Antibody Fv variants against a Serratia fimbrial protein

The target was a fimbrial protein from Serratia, possibly a single domain of it: MTLPTVSDSQLSVMSWTAGRTAFQLSLQNCQGALKSAAAFFEAGPSVDSAGRLRNLSGTAKNVVLQLREGSGSYSPIVAGSPSQIANATYYTIPSTGIATLPYVVEYYAMGAATAGTVVSNVVYTLQYK

The starting Fv, numbered sequentially along each chain: VH: DVQLQESGPSLVKPSQTLSLTCSVTGDSITSGDWSWIRKFPGNRLEYMGYVDLLGSPYYNPSLKSRISITRDTSKNQYYLDLNSVTTEDTATYYCANYGLSYWGQGTLVTVSA VL: DIVLTQSPATLSVTPGNSVSLSCRASQSVLKFVHWYQQKSHESPRLLIKYTDILESGIPSRFSGSGSGTDFTLSINSVETEDFGMYFCQQYVTENRTFGGGTKLEIK

Folding the sequences together gives this model.
Amino acid sequence: MTLPTVSDSQLSVMSWTAGRTAFQLSLQNCQGALKSAAAFFEAGPSVDSAGRLRNLSGTAKNVVLQLREGSGSYSPIVAGSPSQIANATYYTIPSTGIATLPYVVEYYAMGAATAGTVVSNVVYTLQYK
Amino acid sequence: DVQLQESGPSLVKPSQTLSLTCSVTGDSITSGDWSWIRKFPGNRLEYMGYVDLLGSPYYNPSLKSRISITRDTSKNQYYLDLNSVTTEDTATYYCANYGLSYWGQGTLVTVSA
Amino acid sequence: DIVLTQSPATLSVTPGNSVSLSCRASQSVLKFVHWYQQKSHESPRLLIKYTDILESGIPSRFSGSGSGTDFTLSINSVETEDFGMYFCQQYVTENRTFGGGTKLEIK
């Protein structure tokens, strides 16, 4: 997915955010006993100690990506943290076994961000209720 | 449980700054993100922007040079300042949470000489 | 900006009948559409989240559907309390835009 271009002045101060963009995860072939699902965003090489996504192959400095819930609270998501088990919003899986899960991603300043590209990834698994 | 209430002047002269306060009860403003929306005569709604749980603002590009959204966590309030108003800024102004599930009652602000 | 076009502008209905309100986006918004009701002298009220998720406390006669650019709010067996303005809103980007509204009125 592609986030909007933002000015580095919008990210000139640590903890500032910009470019908030919604995305959805498409689920298929969900087994019949399961009622609802949420993503669990995993730790990994792309994820920093605060659960944000590092700029892996982009050129911009002092900028990472922050994940959020895509409905309800819209709260920040800490990738890799087990807090996601209790804090996630779970979405109904219809009898067809096909569902979409809404989330948000945004730029997050780690300091005065520099101009350049931001490219990252994250692994997710599904959690069910 | 969350309640929002707008306050401020109902009449503002052209070229002045429109300043509104939203008072939030039932939750801390540091627990979420908070929005300003306005409704023009003729039922057109415009999302003006938000301030996030850490104080970082977003502004609608159409207003970016004139708008400021700030907060005071000790008073549990957040604010709208809209500079250099014209009669086209006459609207009912609402505060709301980011998800737009809780809205204030709205306050009509008329911009007139 | 993503433009949302609501149609019809006004819809007259006899209570008890069902209606559908249309919202069309100028580009794909996936499923990131909310629906709001606003009655005279009241603040907007969130009805439907994320295309088809009913907000808590909203009667089950309201439902939503769609994806991409075409979205529908349906009201099954309209009640007199349902008359008022209805707005769609996209939130795929932070420049969250509203449709122009549909007025639902008694026939």

All structures and effects described here are model predictions, and none has been tested experimentally.

The first mutant combined heavy-chain Y50F, L53F and Y98L. Tyr50 had hydrogen-bonded to and lain against target Arg20, Leu53 had touched target Pro76, and Tyr98 had contacted target Arg20 and Tyr74. Predicted affinity fell sharply, and the starting design remained the template. No reliable pose emerged. Losing a hydroxyl and an aromatic ring around Arg20 may have mattered, but the three changes could not be separated.

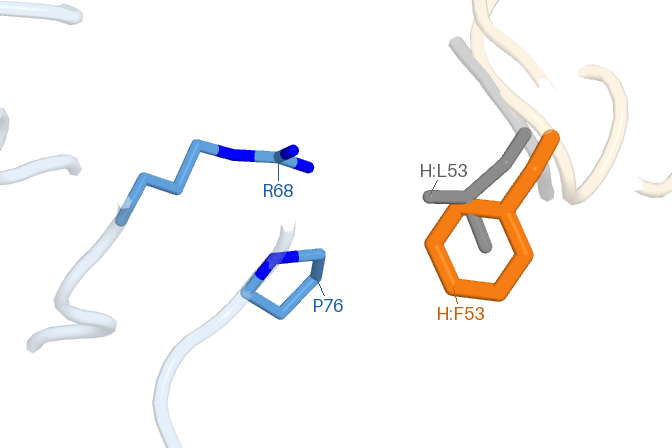
Heavy-chain L53F laid onto the earlier pose near target Arg68 and Pro76, with the old side chain gray, the new one orange and target residues blue. In every panel, a dashed line is a polar contact in that particular model; the text goes by what most predictions agree on, which may be fewer bonds.

Heavy-chain G99S was tried with light-chain L30V and E94N. Gly99 had grazed target Tyr74, Leu30 had touched target Gln24, and Glu94 had contacted and hydrogen-bonded to target Gly19 and Arg20. The mutant looked neither better nor worse in predicted binding and was not kept. Its pose shifted: Ser99 bonded to the target Gly72 backbone and touched Ser73, Asn94 bonded to target Ser15 and Thr17, and Val30 made no lasting contact. Gains and losses may have cancelled.

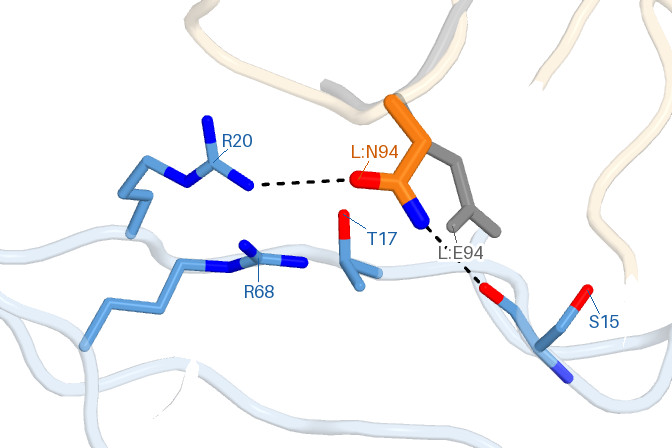
Light-chain E94N near target Ser15, Thr17, Arg20 and Arg68, with the old binder laid onto the new pose.

Another mutant carried heavy-chain D52Y and light-chain L30D and F32W. Asp52 had hydrogen-bonded to target Thr17, Leu30 had met target Gln24, and Phe32 had rested on target Ala22, Phe23, Gln24 and Pro102. With these changes, the binder was expected to fall far short of the template. The model could not place it with confidence. Two larger rings might have crowded the interface, though no single change could be blamed.

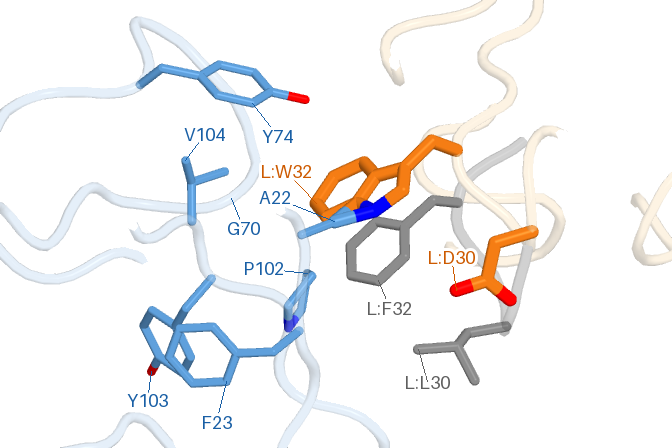
Light-chain F32W and L30D with target residues including Ala22, Phe23, Pro102 and Tyr103.

Light-chain N95P replaced a CDR-L3 asparagine that had no stable contact with the target. Predicted affinity rose, and this mutant became the template. Pro95 made no lasting contact either, and neighbouring Glu94 lost its hold on target Gly19 and a backbone hydrogen bond to Arg20. The contacts therefore did not explain the gain. Proline restricts the backbone and may have steadied the loop.

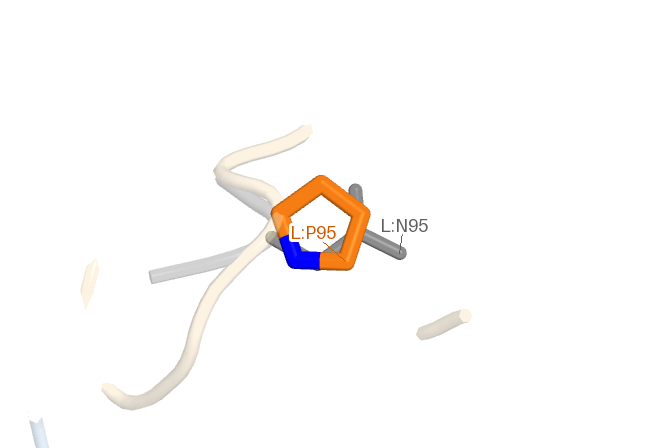
Light-chain N95P, with no target residue close enough to be drawn.

Heavy-chain L53I altered the CDR-H2 leucine that lay against target Pro76. The variant looked like a weaker binder in the model and was dropped. Ile53 no longer held any steady contact. Isoleucine is similarly hydrophobic but branches closer to the backbone, so its shape probably kept it from reaching the proline ring.

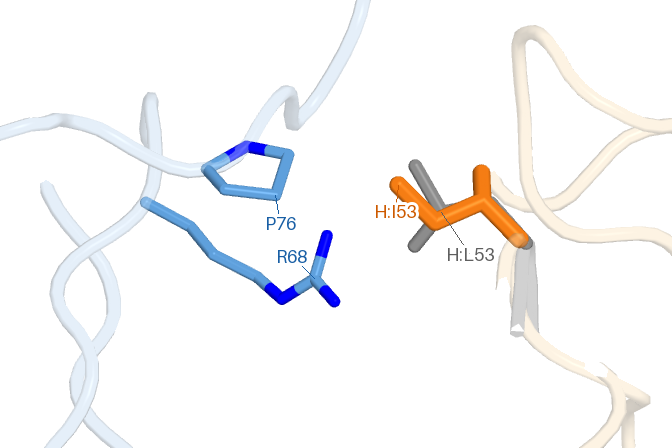
Heavy-chain L53I beside target Arg68 and Pro76.

Heavy-chain L54N changed the adjacent leucine, which had touched target Tyr108. With asparagine there, the binder was predicted to outbind the template, and the change was carried forward. Asn54 lay against target Ser15 instead. A small polar amide may have suited the surroundings of that serine better than a hydrophobic side chain did.

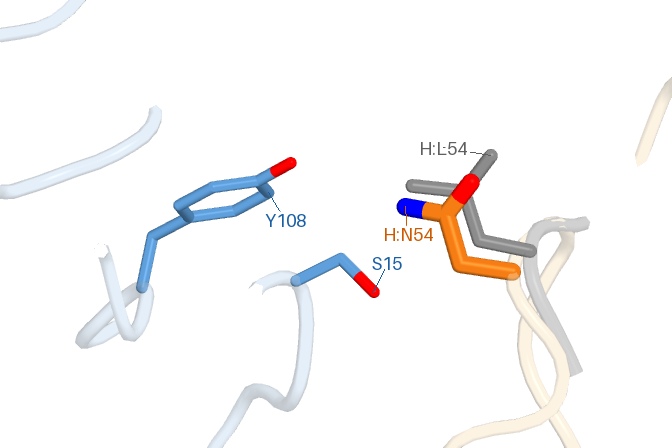
Heavy-chain L54N with target Ser15 and Tyr108.

Heavy-chain D52N removed the charge from the residue that hydrogen-bonded to target Thr17. Predicted affinity stayed about level, so the template was unchanged. Asn52 kept the bond, and light-chain Glu94 gained a contact with target Arg20. An amide can accept a hydrogen bond much as a carboxylate does, which suggested that the charge was dispensable.

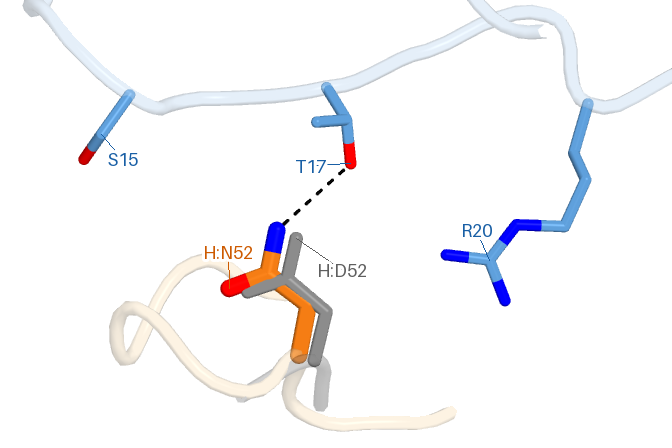
Heavy-chain D52N near target Ser15, Thr17 and Arg20.

Heavy-chain D52R was combined with light-chain F32R and Y91L. Asp52 had bonded to target Thr17, and Phe32 had covered target Ala22 to Gln24 and Pro102. Tyr91 had bonded to the target Gly70 backbone and leaned on Tyr74. This mutant looked like a far poorer binder in the prediction and was discarded. It had no dependable pose. Losing two aromatic rings and adding positive charge near an arginine-bearing surface were both plausible causes.

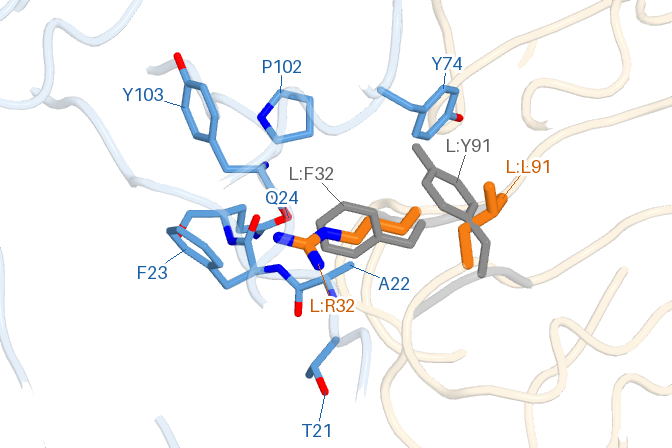
Light-chain F32R and Y91L laid onto the earlier pose, with target residues including Ala22, Phe23, Tyr74 and Pro102.

Heavy-chain D52N was then tried with heavy-chain G32K and light-chain R96M. Of the old residues, only Asp52 had a steady contact, its bond to target Thr17. With all three included, the binder was expected to outperform the template, which it replaced. Asn52 kept the bond, while Lys32 and Met96 formed no persistent contacts. Light-chain Glu94 gained contact with target Arg20, and heavy-chain Tyr50 lost its hydrogen bond to that arginine. Since D52N alone had been neutral, the gain probably involved one or both of the other changes, but the contacts did not show how.

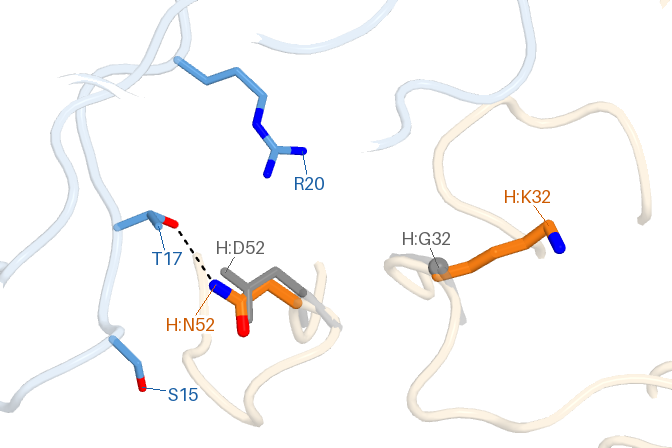
Heavy-chain D52N and G32K with target Ser15, Thr17 and Arg20.

Light-chain F32V shrank the CDR-L1 residue that spanned target Ala22, Phe23, Gln24 and Pro102. Computed affinity went down, and the change was not kept. Val32 reached only Ala22. On the light chain, Leu30 and Tyr50 lost contacts with target Gln24, and His34 lost its bond to target Tyr74. New contacts appeared with target Gly70 and Ser73, but valine was probably too small to cover the patch and support its neighbours.

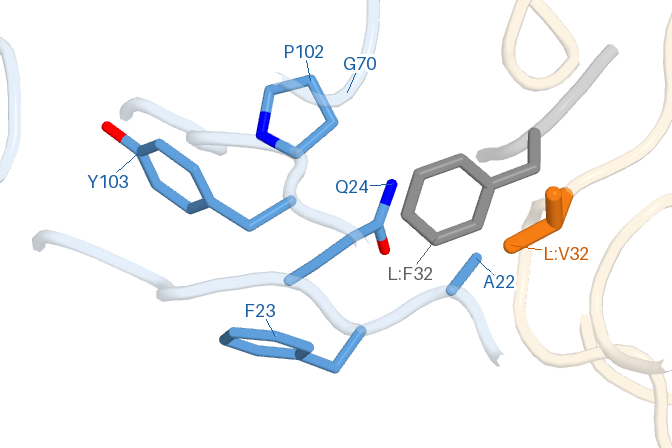
Light-chain F32V with target residues including Ala22, Phe23, Gln24 and Pro102.

Heavy-chain Y50K and Y98F were paired with light-chain F32Y. Both tyrosines had lain against target Arg20, Tyr98 also touching Tyr74, while Phe32 had occupied the patch from target Ala22 to Gln24 and Pro102. The mutant looked much weaker than the template in the model. Phe98 kept its contacts, and Tyr32 lost Gln24 but bonded to the backbones of target Phe23 and Tyr103. Lys50 put a positive charge close to Arg20. That repulsion was the likeliest cause, although it was not tested alone.

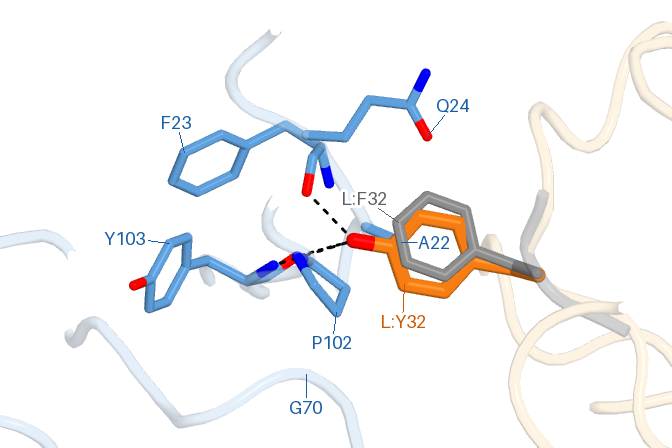
Light-chain F32Y with target residues including Ala22, Phe23, Pro102 and Tyr103.

Heavy-chain N52F put an aromatic ring in place of the amide bonded to target Thr17. With it, the binder was predicted to underperform the template by a wide margin. Phe52 pressed against target Thr17 and Arg20 without the hydrogen bond. Heavy-chain Asp33 lost its salt bridge to target Arg68, and Leu53 came off target Pro76. The bulky ring seemed to have disturbed the contacts around it.

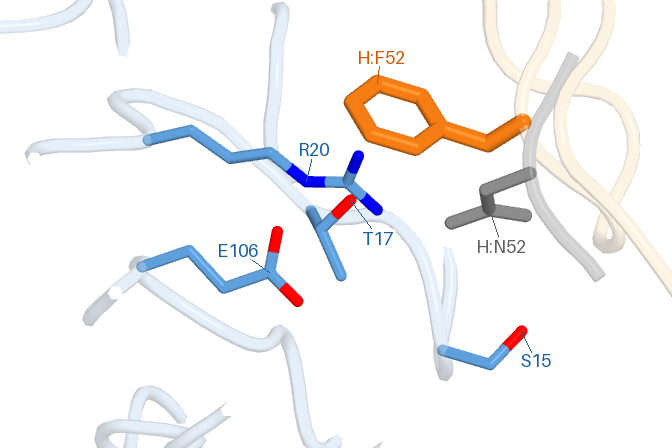
Heavy-chain N52F near target Ser15, Thr17, Arg20 and Glu106.

Heavy-chain N52D and N54D came together with light-chain T51A. Asn52 had bonded to target Thr17, Asn54 had touched target Ser15, and Thr51 had no regular partner on the target. Predicted affinity declined, and the template stood. Both aspartates kept those contacts, Ala51 made none, and heavy-chain Tyr50 regained its bond to target Arg20, so the contacts did not account for the loss. Asp and Asn had earlier been interchangeable at position 52, which pointed tentatively to the other changes.

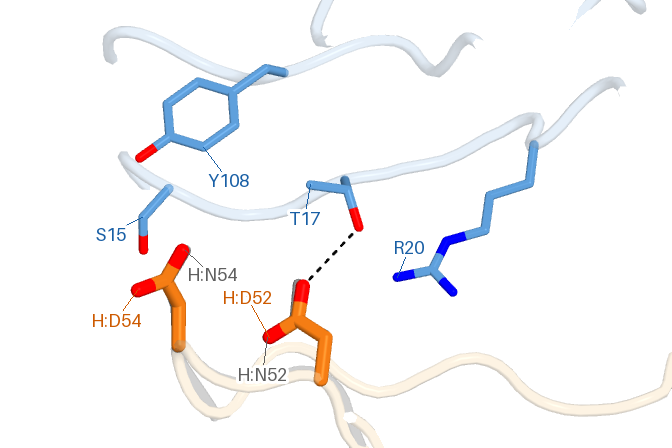
Heavy-chain N52D and N54D with target Ser15, Thr17, Arg20 and Tyr108.

Light-chain F32R was tested alone, replacing the ring on target Ala22, Phe23, Gln24 and Pro102. The variant looked like a far worse binder in the prediction, and the model found no trustworthy pose. This change was thus enough by itself to disrupt the modelled complex. A flexible, charged side chain was presumably a poor match for a largely nonpolar patch.

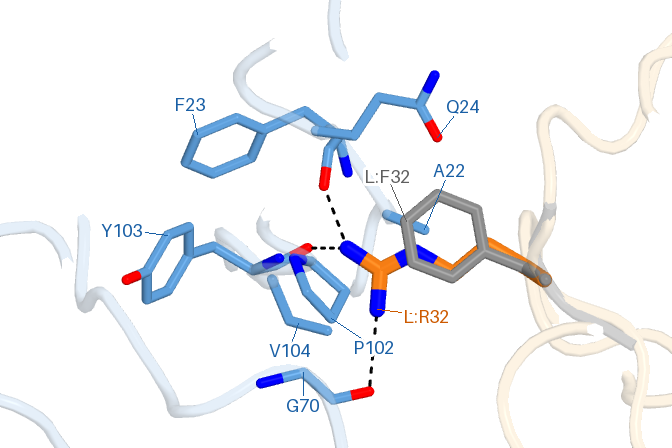
Light-chain F32R with target residues including Ala22, Phe23, Gln24 and Pro102.

Heavy-chain N52S and S56T were combined with light-chain E94S. The old residues had contacted target Thr17, Trp16 and Arg20, respectively. With these changes, the binder was expected to trail the template badly. Thr56 stayed on Trp16 and bonded to the Thr17 backbone, but Ser52 only brushed Thr17 and Arg20, and Ser94 lost steady contact. The serines were probably too short, and E94S also removed a negative charge near Arg20, though the individual effects were unresolved.

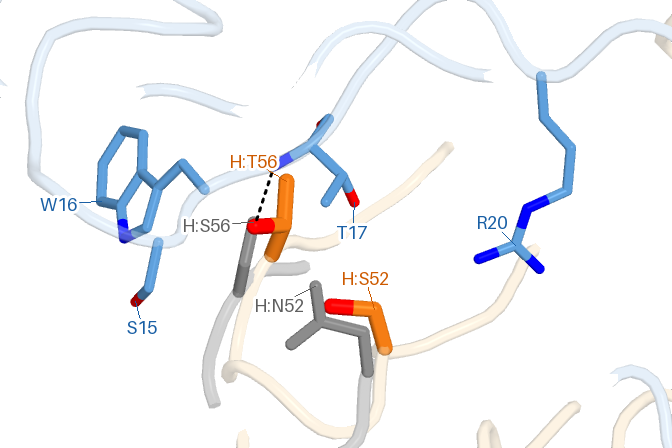
Heavy-chain S56T and N52S near target Ser15, Trp16, Thr17 and Arg20.

Heavy-chain D33I replaced the CDR-H1 aspartate that formed salt bridges with target Arg20 and Arg68. Predicted affinity dropped steeply. Ile33 hardly reached either arginine. Heavy-chain Asn52 and Asn54 gained hydrogen bonds to target Arg20 and Ser15, respectively, but these apparently could not replace a carboxylate that balanced two positive charges.

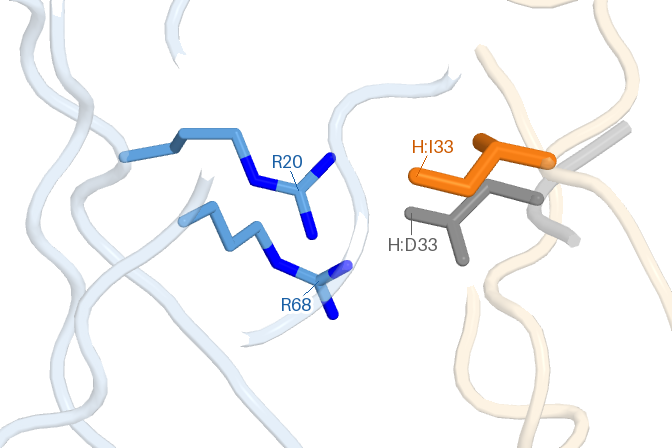
Heavy-chain D33I with target Arg20 and Arg68.

Heavy-chain G99R added a long side chain to CDR-H3, where glycine had only skimmed target Tyr74. The variant looked like a weaker binder in the model and was not adopted. Arg99 bonded to the target Gly72 backbone and lay against Tyr74, and Tyr50 of each chain gained a contact. These additions did not explain the decline. Lost glycine flexibility or the cost of partly burying a charge may have outweighed them.

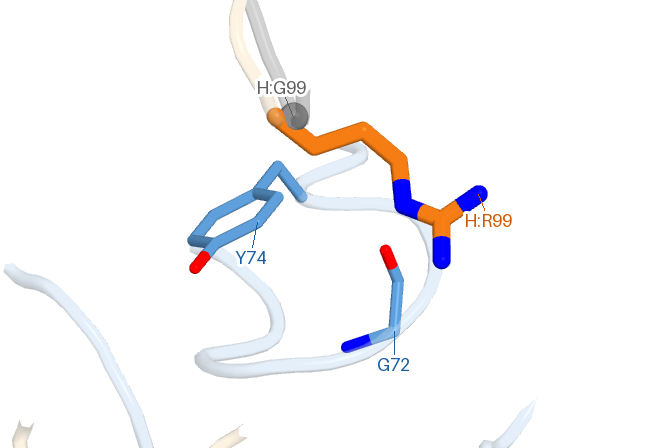
Heavy-chain G99R beside target Gly72 and Tyr74.

The best design carried heavy-chain G32K, D52N and L54N and light-chain N95P and R96M. It had a confidently modelled interface and was predicted to bind far better than the starting Fv.

Its sequence was: VH: DVQLQESGPSLVKPSQTLSLTCSVTGDSITSKDWSWIRKFPGNRLEYMGYVNLNGSPYYNPSLKSRISITRDTSKNQYYLDLNSVTTEDTATYYCANYGLSYWGQGTLVTVSA VL: DIVLTQSPATLSVTPGNSVSLSCRASQSVLKFVHWYQQKSHESPRLLIKYTDILESGIPSRFSGSGSGTDFTLSINSVETEDFGMYFCQQYVTEPMTFGGGTKLEIK

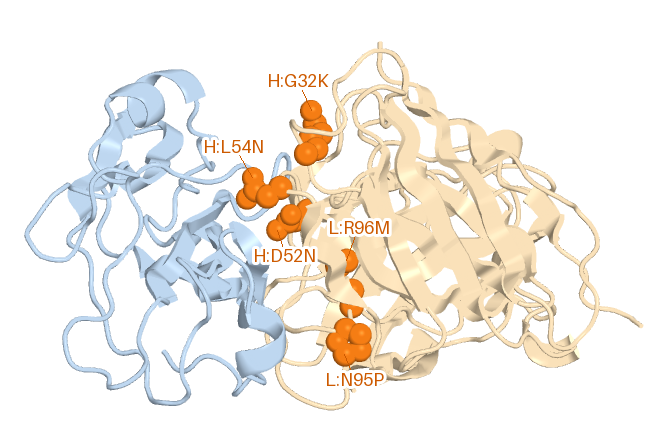
The final complex, with the target pale blue, the binder pale orange and side chains that differ from the start as orange spheres.

Overall, the predictions favored an acidic residue at heavy-chain 33 to pair with target Arg20 and Arg68, and phenylalanine at light-chain 32 to cover target Ala22 to Gln24 and Pro102. On the heavy chain, they favored Asn or Asp at 52 to bond to target Thr17, leucine over isoleucine at 53 against Pro76, and asparagine over leucine at 54 beside Ser15. Heavy-chain Tyr50 and Tyr98 and light-chain Tyr91 and Glu94 held target Arg20 and Tyr74, although none was changed alone. Away from direct contact, light-chain Pro95 was favored, as was the combination containing heavy-chain Lys32 and light-chain Met96.

The predictions argued against bulk at heavy-chain 52, a small or positively charged residue at light-chain 32, arginine at heavy-chain 99 and, less certainly, positive charge beside target Arg20. Extra contacts alone were no guide to better predicted binding.